Student: A cysteine sits in a loop of this site, with leucine and isoleucine side chains on nearby strands. The target is a flavin reductase-like, FMN-binding protein from Actinomycetes, and the binder is an 85-residue minibinder.

The target reads: MCGRWATGVAVVTGRDTDGSPLGMAVNSFTSLSLTPPLILFCPGLSSSTWPGIRATGRFAVNILGAEQAALAGAFARSGGPKFDGVELDSLPDGLPALRGAIARLVCDIEEIHPGGDHEIVVGRVTHTVQDERPPLLFYRGRTSPMTSS

The starting binder reads: SRSQERLIQAKLKVKYKVFRRTVERKGLDPSDPPSEEARFFYLAVFNVLDPDAAPDYSEETIRRVLRAFREGTGNPAALREILNS

Structure prediction before any mutation:
Amino acid sequence: MCGRWATGVAVVTGRDTDGSPLGMAVNSFTSLSLTPPLILFCPGLSSSTWPGIRATGRFAVNILGAEQAALAGAFARSGGPKFDGVELDSLPDGLPALRGAIARLVCDIEEIHPGGDHEIVVGRVTHTVQDERPPLLFYRGRTSPMTSS
Amino acid sequence: SRSQERLIQAKLKVKYKVFRRTVERKGLDPSDPPSEEARFFYLAVFNVLDPDAAPDYSEETIRRVLRAFREGTGNPAALREILNS
Repeated sequence: MCGRWATGVAVVTGRDTDGSPLGMAVNSFTSLSLTPPLILFCPGLSSSTWPGIRATGRFAVNILGAEQAALAGAFARSGGPKFDGVELDSLPDGLPALRGAIARLVCDIEEIHPGGDHEIVVGRVTHTVQDERPPLLFYRGRTSPMTSS
Repeated sequence: SRSQERLIQAKLKVKYKVFRRTVERKGLDPSDPPSEEARFFYLAVFNVLDPDAAPDYSEETIRRVLRAFREGTGNPAALREILNS
């Protein structure tokens, strides 16, 4: 339970206005508030993907498991066919999510702040799905008191 | 890098702004928040500054971090000095 909101690698997904899936890896995802449930991540201003997601005001955060480093790498690269061979689930509002992600957070954009060569995006979580597989994210240096093995 | 440090500082500023707003909406005093809210904010700050280390949970360290933000001195260098003291 605690430790699910670690800093680390996550994939932010959305849907372009033409219905095409969009996705980008972020290394800045973190929890911001539990009540209300808020998260924060920092897309780069040079991203070719973020503007499309930003325009819709909605996105999913896909927390990857420890065995999904290659998938994270695919979404960290500029260009190329990011979604080739990627299985997607459709979340309640048609928002795409990565099948097999260990947690999925559906978010509305709440605030956007300047961050130099990045923006700082505050998202309000409206829906979550989680499982118990180890995350790819940071908390490896210290385990949660509620987690063992 | 200077670019990375500026982003860290901006993230901390946003986290504090949201913390204040959240605490105030609960009818609580952000200058003297209950232990649960204080610890959550402290952990969020610690994770930005030193994500690989085990946090120090002493009440004194947490209070010093909160004071730094309250006084407008919650920059990354000052906070790291508090965490290393």

Tutor: The structures and binding effects here may be plausible, but all are computed, not measured. Each mutant is made from the best binder so far, the template, and compared with it.

Student: Binder Thr22, in helix 1, only grazes target Ser33, Thr35 and Pro36. How does T22N affect the thermodynamic favourability of binding?

Tutor: It is predicted to rise sharply, and this mutant becomes the template. Asn22 hydrogen-bonds to target Ser33, the pose shifts, and binder Lys17 gains a salt bridge to target Glu111. The amide probably reaches a partner that threonine cannot engage well.

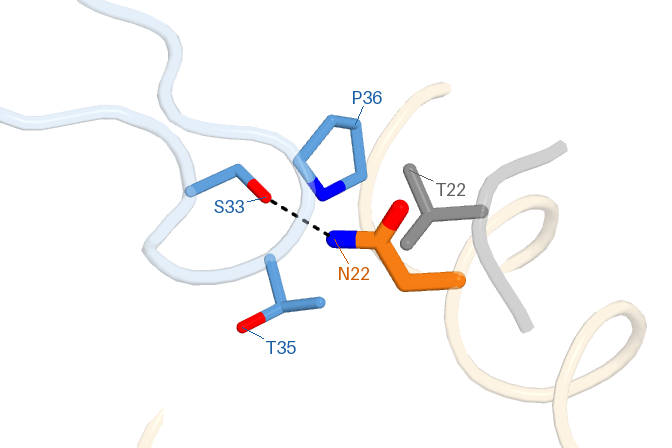
T22N is shown near target Ser33, Thr35 and Pro36, with the old side chain gray, the new one orange and target residues blue. Only one of the repeated predictions is pictured each time, with dashes for its possible hydrogen bonds; the description keeps to bonds found in a majority of the models.

Student: Binder Lys11 lies against target Leu40, Cys42 and Ile120. Does K11M strengthen or weaken the complex?

Tutor: It strengthens the modelled complex and is carried forward. Met11 keeps target Leu40 and Cys42 but leaves Ile120. As the binder resettles, its Lys15 hydrogen-bonds to target Thr30 and its Lys17 loses the salt bridge. Removing a charge from a greasy patch may explain the gain.

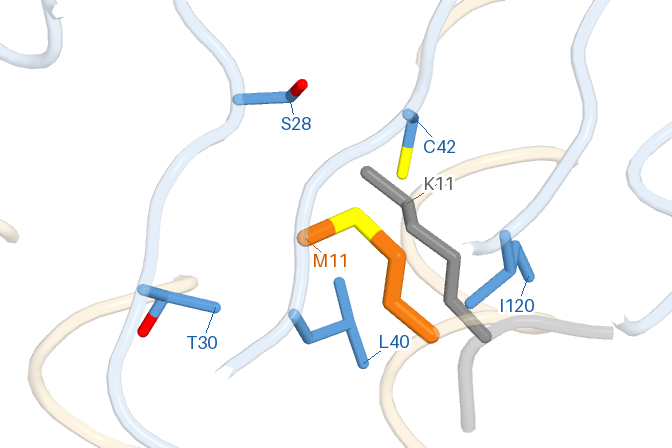
K11M is shown with target Leu40, Cys42 and Ile120.

Student: Binder Arg2 has no lasting contact with the target. Is R2E likely to gain or lose affinity?

Tutor: Likely neither, so the template stays. Glu2 also finds no partner, although the pose shifts and binder Met11 reaches target Ile120. This end of the helix seems too remote for a charge reversal to matter.

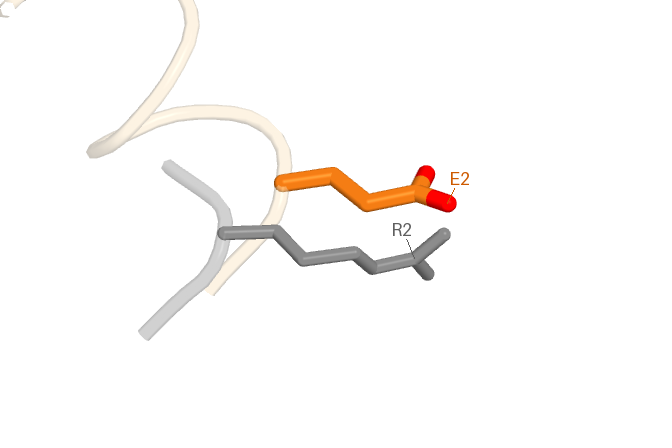
R2E is shown with no target residue near enough to draw.

Student: Binder Phe40, in helix 2, rests on target Ser31, Leu32, Ser33 and Leu34. Can you tell me whether F40Q damages the interface?

Tutor: Yes, binding likely suffers. Gln40 has no stable hold on that stretch, and in the shifted pose binder Lys15 loses a hydrogen bond to the backbone of target Ser31. A flexible amide presumably cannot replace a broad aromatic face against the leucines.

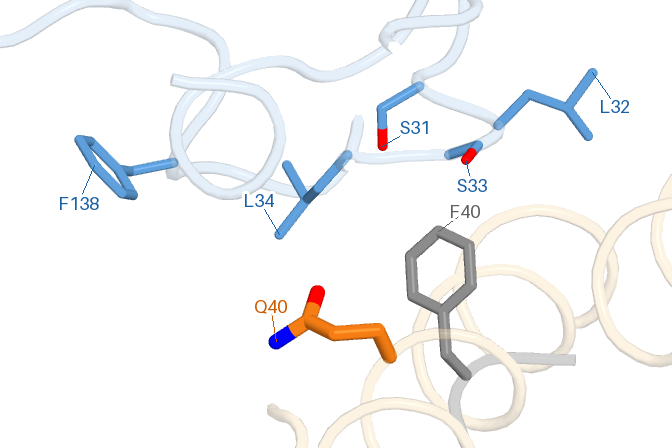
F40Q is shown with target Ser31 to Leu34 and Phe138.

Student: Next door, binder Arg39 makes no consistent target contact. Would you expect R39V to destabilise the complex?

Tutor: Yes, it is likely destabilised severely. The mutant cannot be placed reliably on the target, so contacts offer no explanation. Valine branches close to the backbone and suits helices less well than arginine, which might unsettle helix 2.

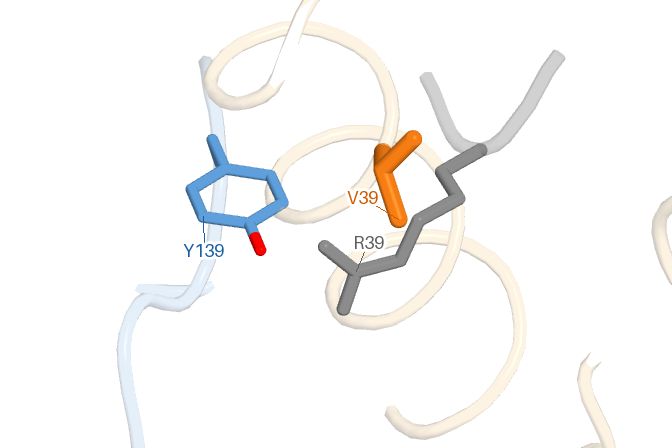
R39V is laid onto the template's pose, near target Tyr139.

Student: Binder Leu7 nestles among target Cys42, Gly115, His118 and Ile120. What does L7M do to the favourability of binding?

Tutor: It goes down in the prediction. Met7 still meets target Cys42 and His118 but loses Gly115 and Ile120. Both side chains are hydrophobic, so the difference probably lies in how leucine's forked tip fills the space.

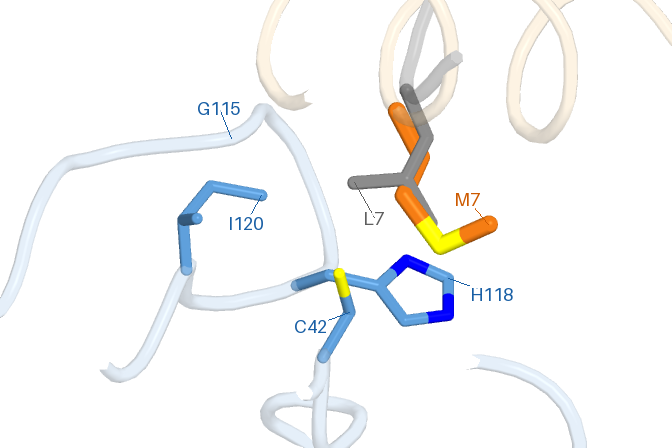
L7M is shown with target Cys42, Gly115, His118 and Ile120.

Student: Binder Ala44 just brushes target Ser31. Does A44P make the complex stronger or weaker?

Tutor: Much weaker, as modelled. Pro44 only skims target Thr30 and Ser31, the pose moves, and binder Lys15 loses its hydrogen bond to target Thr30. Proline lacks the backbone hydrogen that a helix needs, so it probably distorts helix 2.

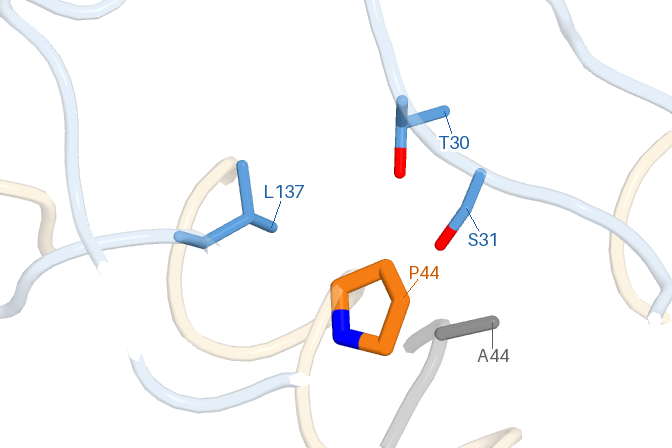
A44P is shown with target Thr30, Ser31 and Leu137.

Student: Back at binder Leu7, which touches target Cys42, Gly115, His118 and Ile120, should L7S gain or lose affinity?

Tutor: It is expected to lose a great deal. No trustworthy bound arrangement emerges, so I cannot describe new contacts. A small polar serine would presumably leave bare the surface that leucine covers.

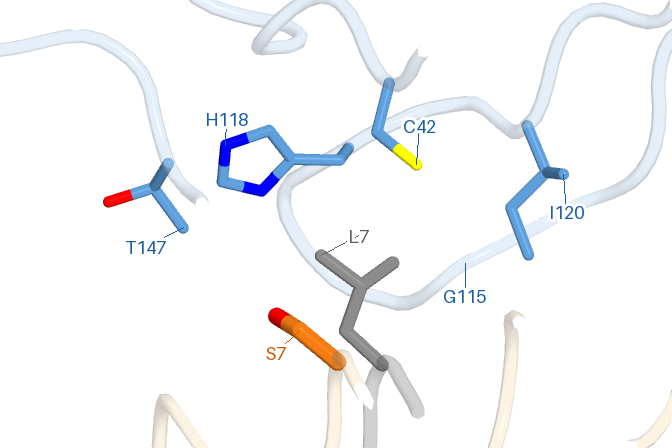
L7S is shown with target Cys42, Gly115, His118 and Ile120.

Student: Binder Arg25 makes only glancing contact with target Pro36. Does R25K harm the interface?

Tutor: No, binding likely holds, and the template is unchanged. Lys25 has no regular partner, while a shift in pose brings binder Met11 onto target Ile120. One long, positive side chain seems to stand in for the other.

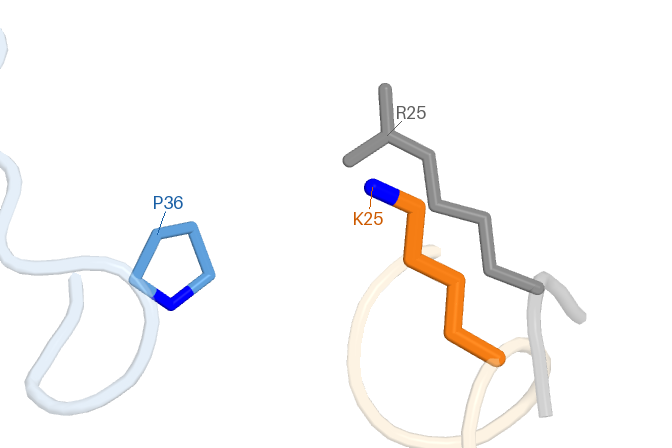
R25K is shown beside target Pro36.

Student: Would R25L, replacing that same arginine at the edge of target Pro36, destabilise the complex?

Tutor: Yes, the predicted loss of stability is large. Leu25 does not settle on the target, the pose changes, and binder Phe40 comes away from target Leu32 and Ser33. Since lysine is tolerated, charge or polarity here may help position the binder indirectly.

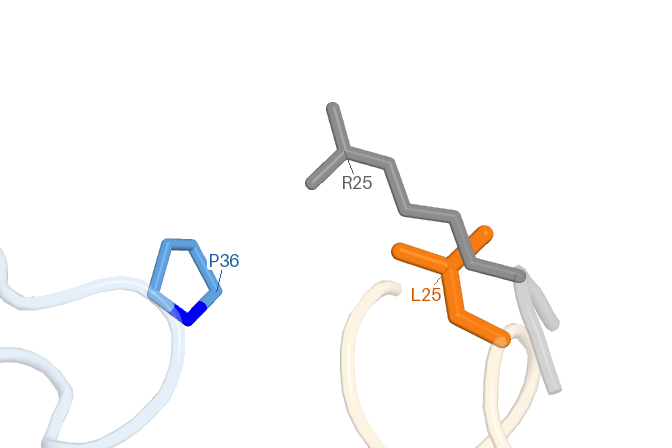
R25L is shown beside target Pro36.

Student: Binder Phe40 covers target Ser31 to Leu34. How does the favourability of binding respond to F40P?

Tutor: It is computed to fall. Pro40 has no persistent contact. The binder shifts so that its Arg25 meets target Pro36, but its Met11 leaves target Cys42 and its Lys15 loses the bond to target Thr30. As with glutamine, the missing ring is the likely cause, perhaps with added helix strain.

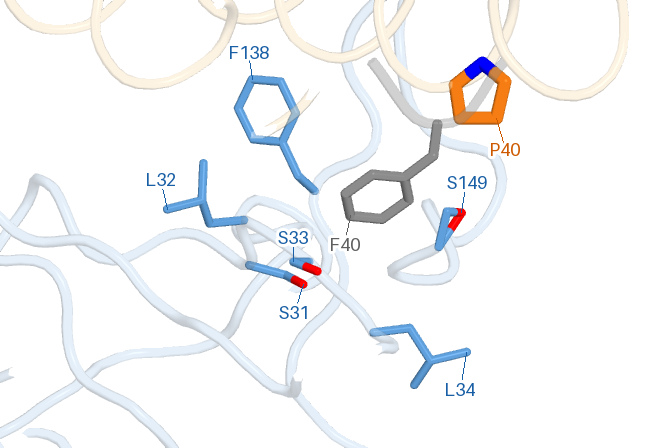
F40P is shown with target Ser31 to Leu34 and Phe138.

Student: Binder Lys15 hydrogen-bonds to target Thr30 and the Ser31 backbone, and leans on Leu32. Does K15I strengthen or weaken the complex?

Tutor: It is predicted to strengthen it, and this mutant becomes the template. Ile15 keeps only target Leu32. In the new pose, binder Asn22 meets target Pro36, and binder Lys26 hydrogen-bonds to the backbone of target Thr35. Binder Met11 gains target Ile120, though it and binder Val14 leave target Leu40. Nonpolar packing and the resettled helix may outweigh the lost hydrogen bonds, which lysine must shed water to make.

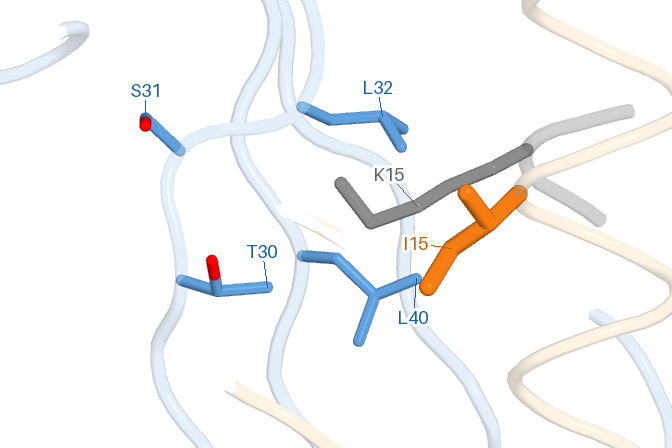
K15I is shown with target Thr30, Ser31, Leu32 and Leu40.

Student: Binder Asp52, in a loop, scarcely reaches target Arg140. How do you assess the affinity of the D52N mutant?

Tutor: Predicted affinity is about the same, so Asp52 stays. Asn52 forms no lasting contact, and the result suggests that the negative charge contributes little despite the nearby arginine.

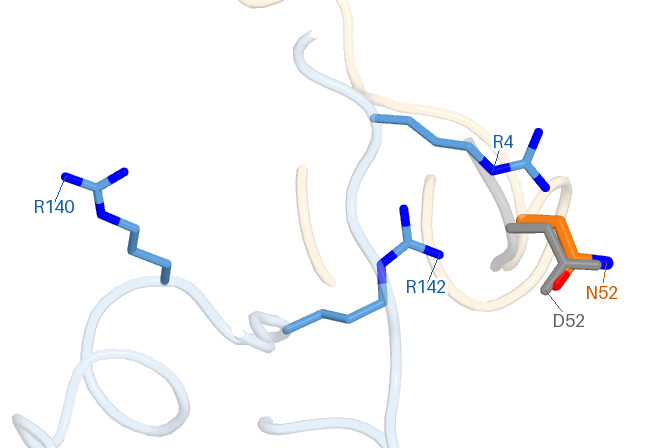
D52N is shown with target Arg4, Arg140 and Arg142.

Student: Binder Tyr57 hydrogen-bonds to the backbone of target Arg140 and lies against Gly141. Is Y57I damaging to the interface?

Tutor: No, binding is expected to hold, and the template stays. Ile57 keeps neither contact, and binder Asn47 no longer rests against target Arg140. These loop contacts may add little overall, perhaps because water can replace them.

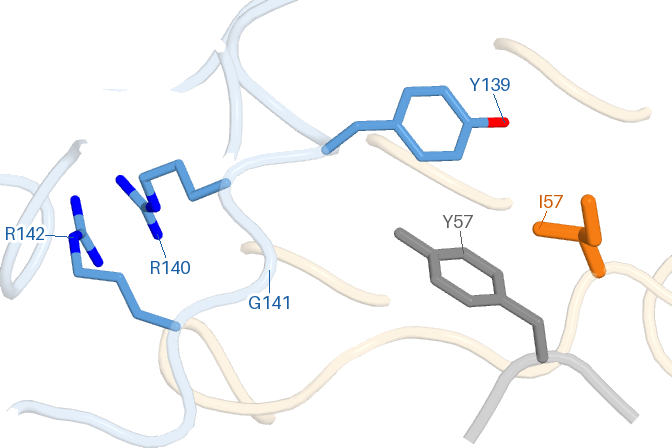
Y57I is shown with target Tyr139, Arg140, Gly141 and Arg142.

Student: Binder Ser35, in helix 2, has no regular partner on the target. Would you expect S35K to make the complex less stable?

Tutor: No, stability likely stays the same, and the mutation is not kept. Lys35 finds no partner either. Binder Asn47 and Pro51 lose their hydrogen bonds to target Arg140, which again suggests that those contacts are dispensable.

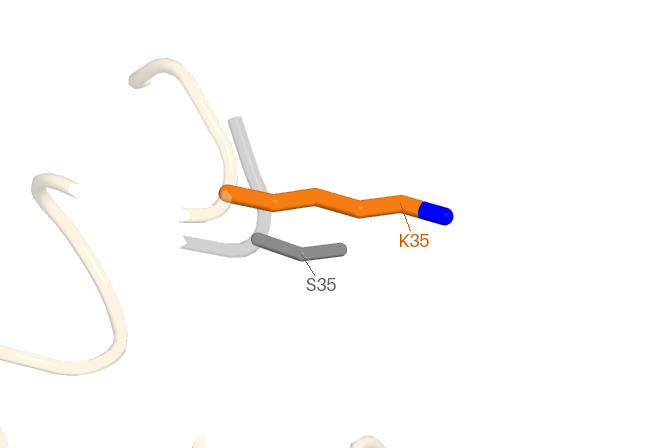
S35K is shown with no target residue within drawing range.

Student: Binder Leu7 still sits against target Cys42, Gly115, His118 and Ile120. Is binding more or less favourable with L7I?

Tutor: Less favourable, by prediction. Ile7 keeps all but target Ile120. Binder Met11 regains target Leu40, while binder Asn47 and Pro51 let go of target Arg140. Methionine at position 7 also misses target Ile120, so leucine's particular shape appears to matter.

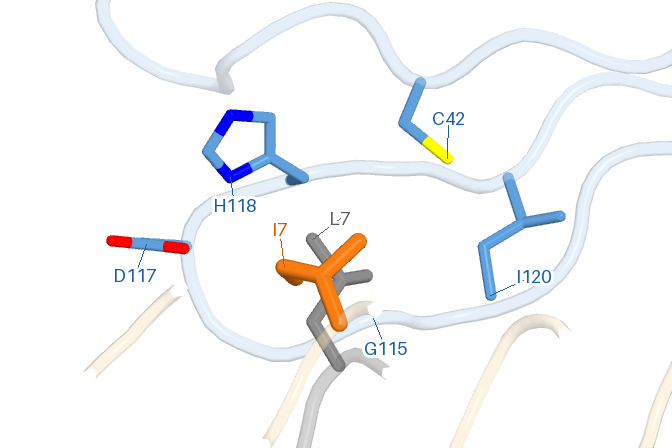
L7I is shown with target Cys42, Gly115, His118 and Ile120.

Student: Binder Lys17 lightly touches target His113. Does K17R tighten or loosen the complex?

Tutor: It does neither in the model, so Lys17 remains. Arg17 hydrogen-bonds to target His113, and binder Arg21 gains a salt bridge to target Glu110. These polar links may only repay the cost of displacing water and ordering long side chains.

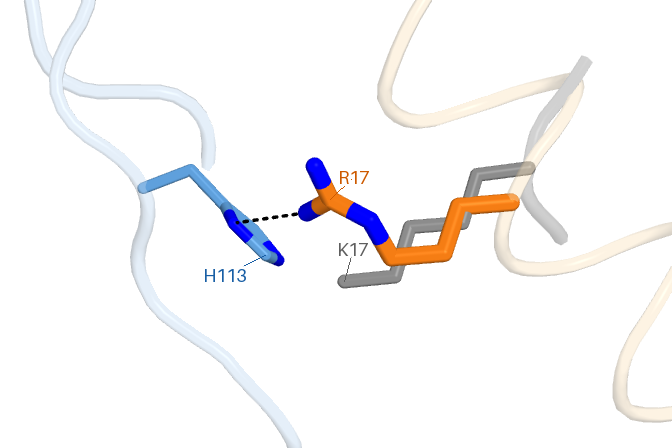
K17R is shown beside target His113.

Student: Binder Val18 presses on target Leu32. Is the V18W mutant likely to gain or lose affinity?

Tutor: Likely to lose it. Trp18 reaches target Leu38 and Glu111 as well as Leu32, but binder Asn22 loses its bond to target Ser33 and its contact with Pro36, and binder Lys26 stops packing against target Thr35. The bulky ring probably props that part of the helix away.

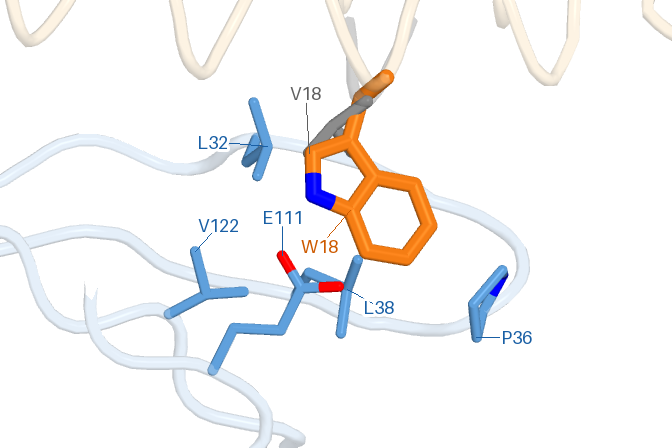
V18W is shown with target Leu32, Pro36, Leu38 and Glu111.

Student: Binder Met11 contacts target Cys42 and Ile120. Can you say whether M11Q hurts the interface?

Tutor: No, binding likely holds, and Met11 is retained. Gln11 touches the same residues, though binder Asn47 loses its hydrogen bond to target Arg140. Since a polar amide serves about as well, the earlier gain over lysine probably owes more to losing the charge than to adding hydrophobicity.

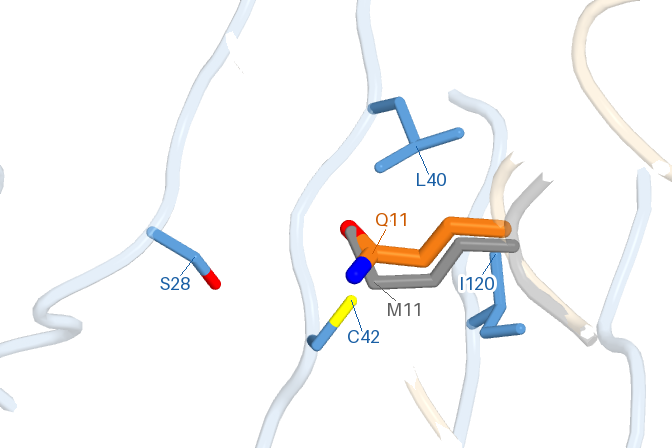
M11Q is shown with target Leu40, Cys42 and Ile120.

Student: Which design comes out best overall?

Tutor: The one carrying T22N, K11M and K15I, which is predicted to bind far better than the start and has a confidently modelled interface.

Its sequence is: SRSQERLIQAMLKVIYKVFRRNVERKGLDPSDPPSEEARFFYLAVFNVLDPDAAPDYSEETIRRVLRAFREGTGNPAALREILNS

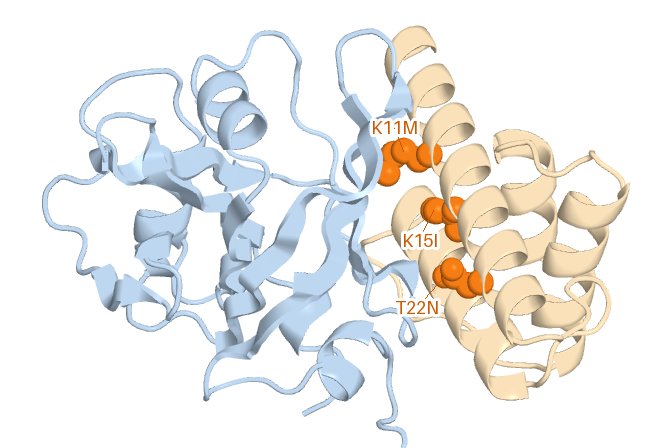
The whole final complex is shown with the target pale blue, the binder pale orange and the side chains that differ from the start as orange spheres.

Student: So what does this target want from a binder?

Tutor: The predictions favour a helix with an uncharged, closely fitting face. On the binder, that means leucine at 7 against target Cys42, Gly115, His118 and Ile120, a neutral methionine or glutamine at 11, and compact nonpolar residues at 15 and 18 against target Leu32. Further along, they favour asparagine at 22 to bond with target Ser33, and from helix 2, phenylalanine at 40 over target Leu32 to Leu34 and Phe138. Binder Val14, Arg21 and Lys26 add contacts, but no mutant tests them directly.

The predictions disfavour lysine at 11 or 15, reshaping Leu7, tryptophan at 18, losing the ring at 40 and proline within helix 2. They also favour keeping binder Arg39 and a positive residue at 25, although these hardly meet the target. Adding a hydrogen bond to target His113, or losing those to target Arg140, makes little predicted difference.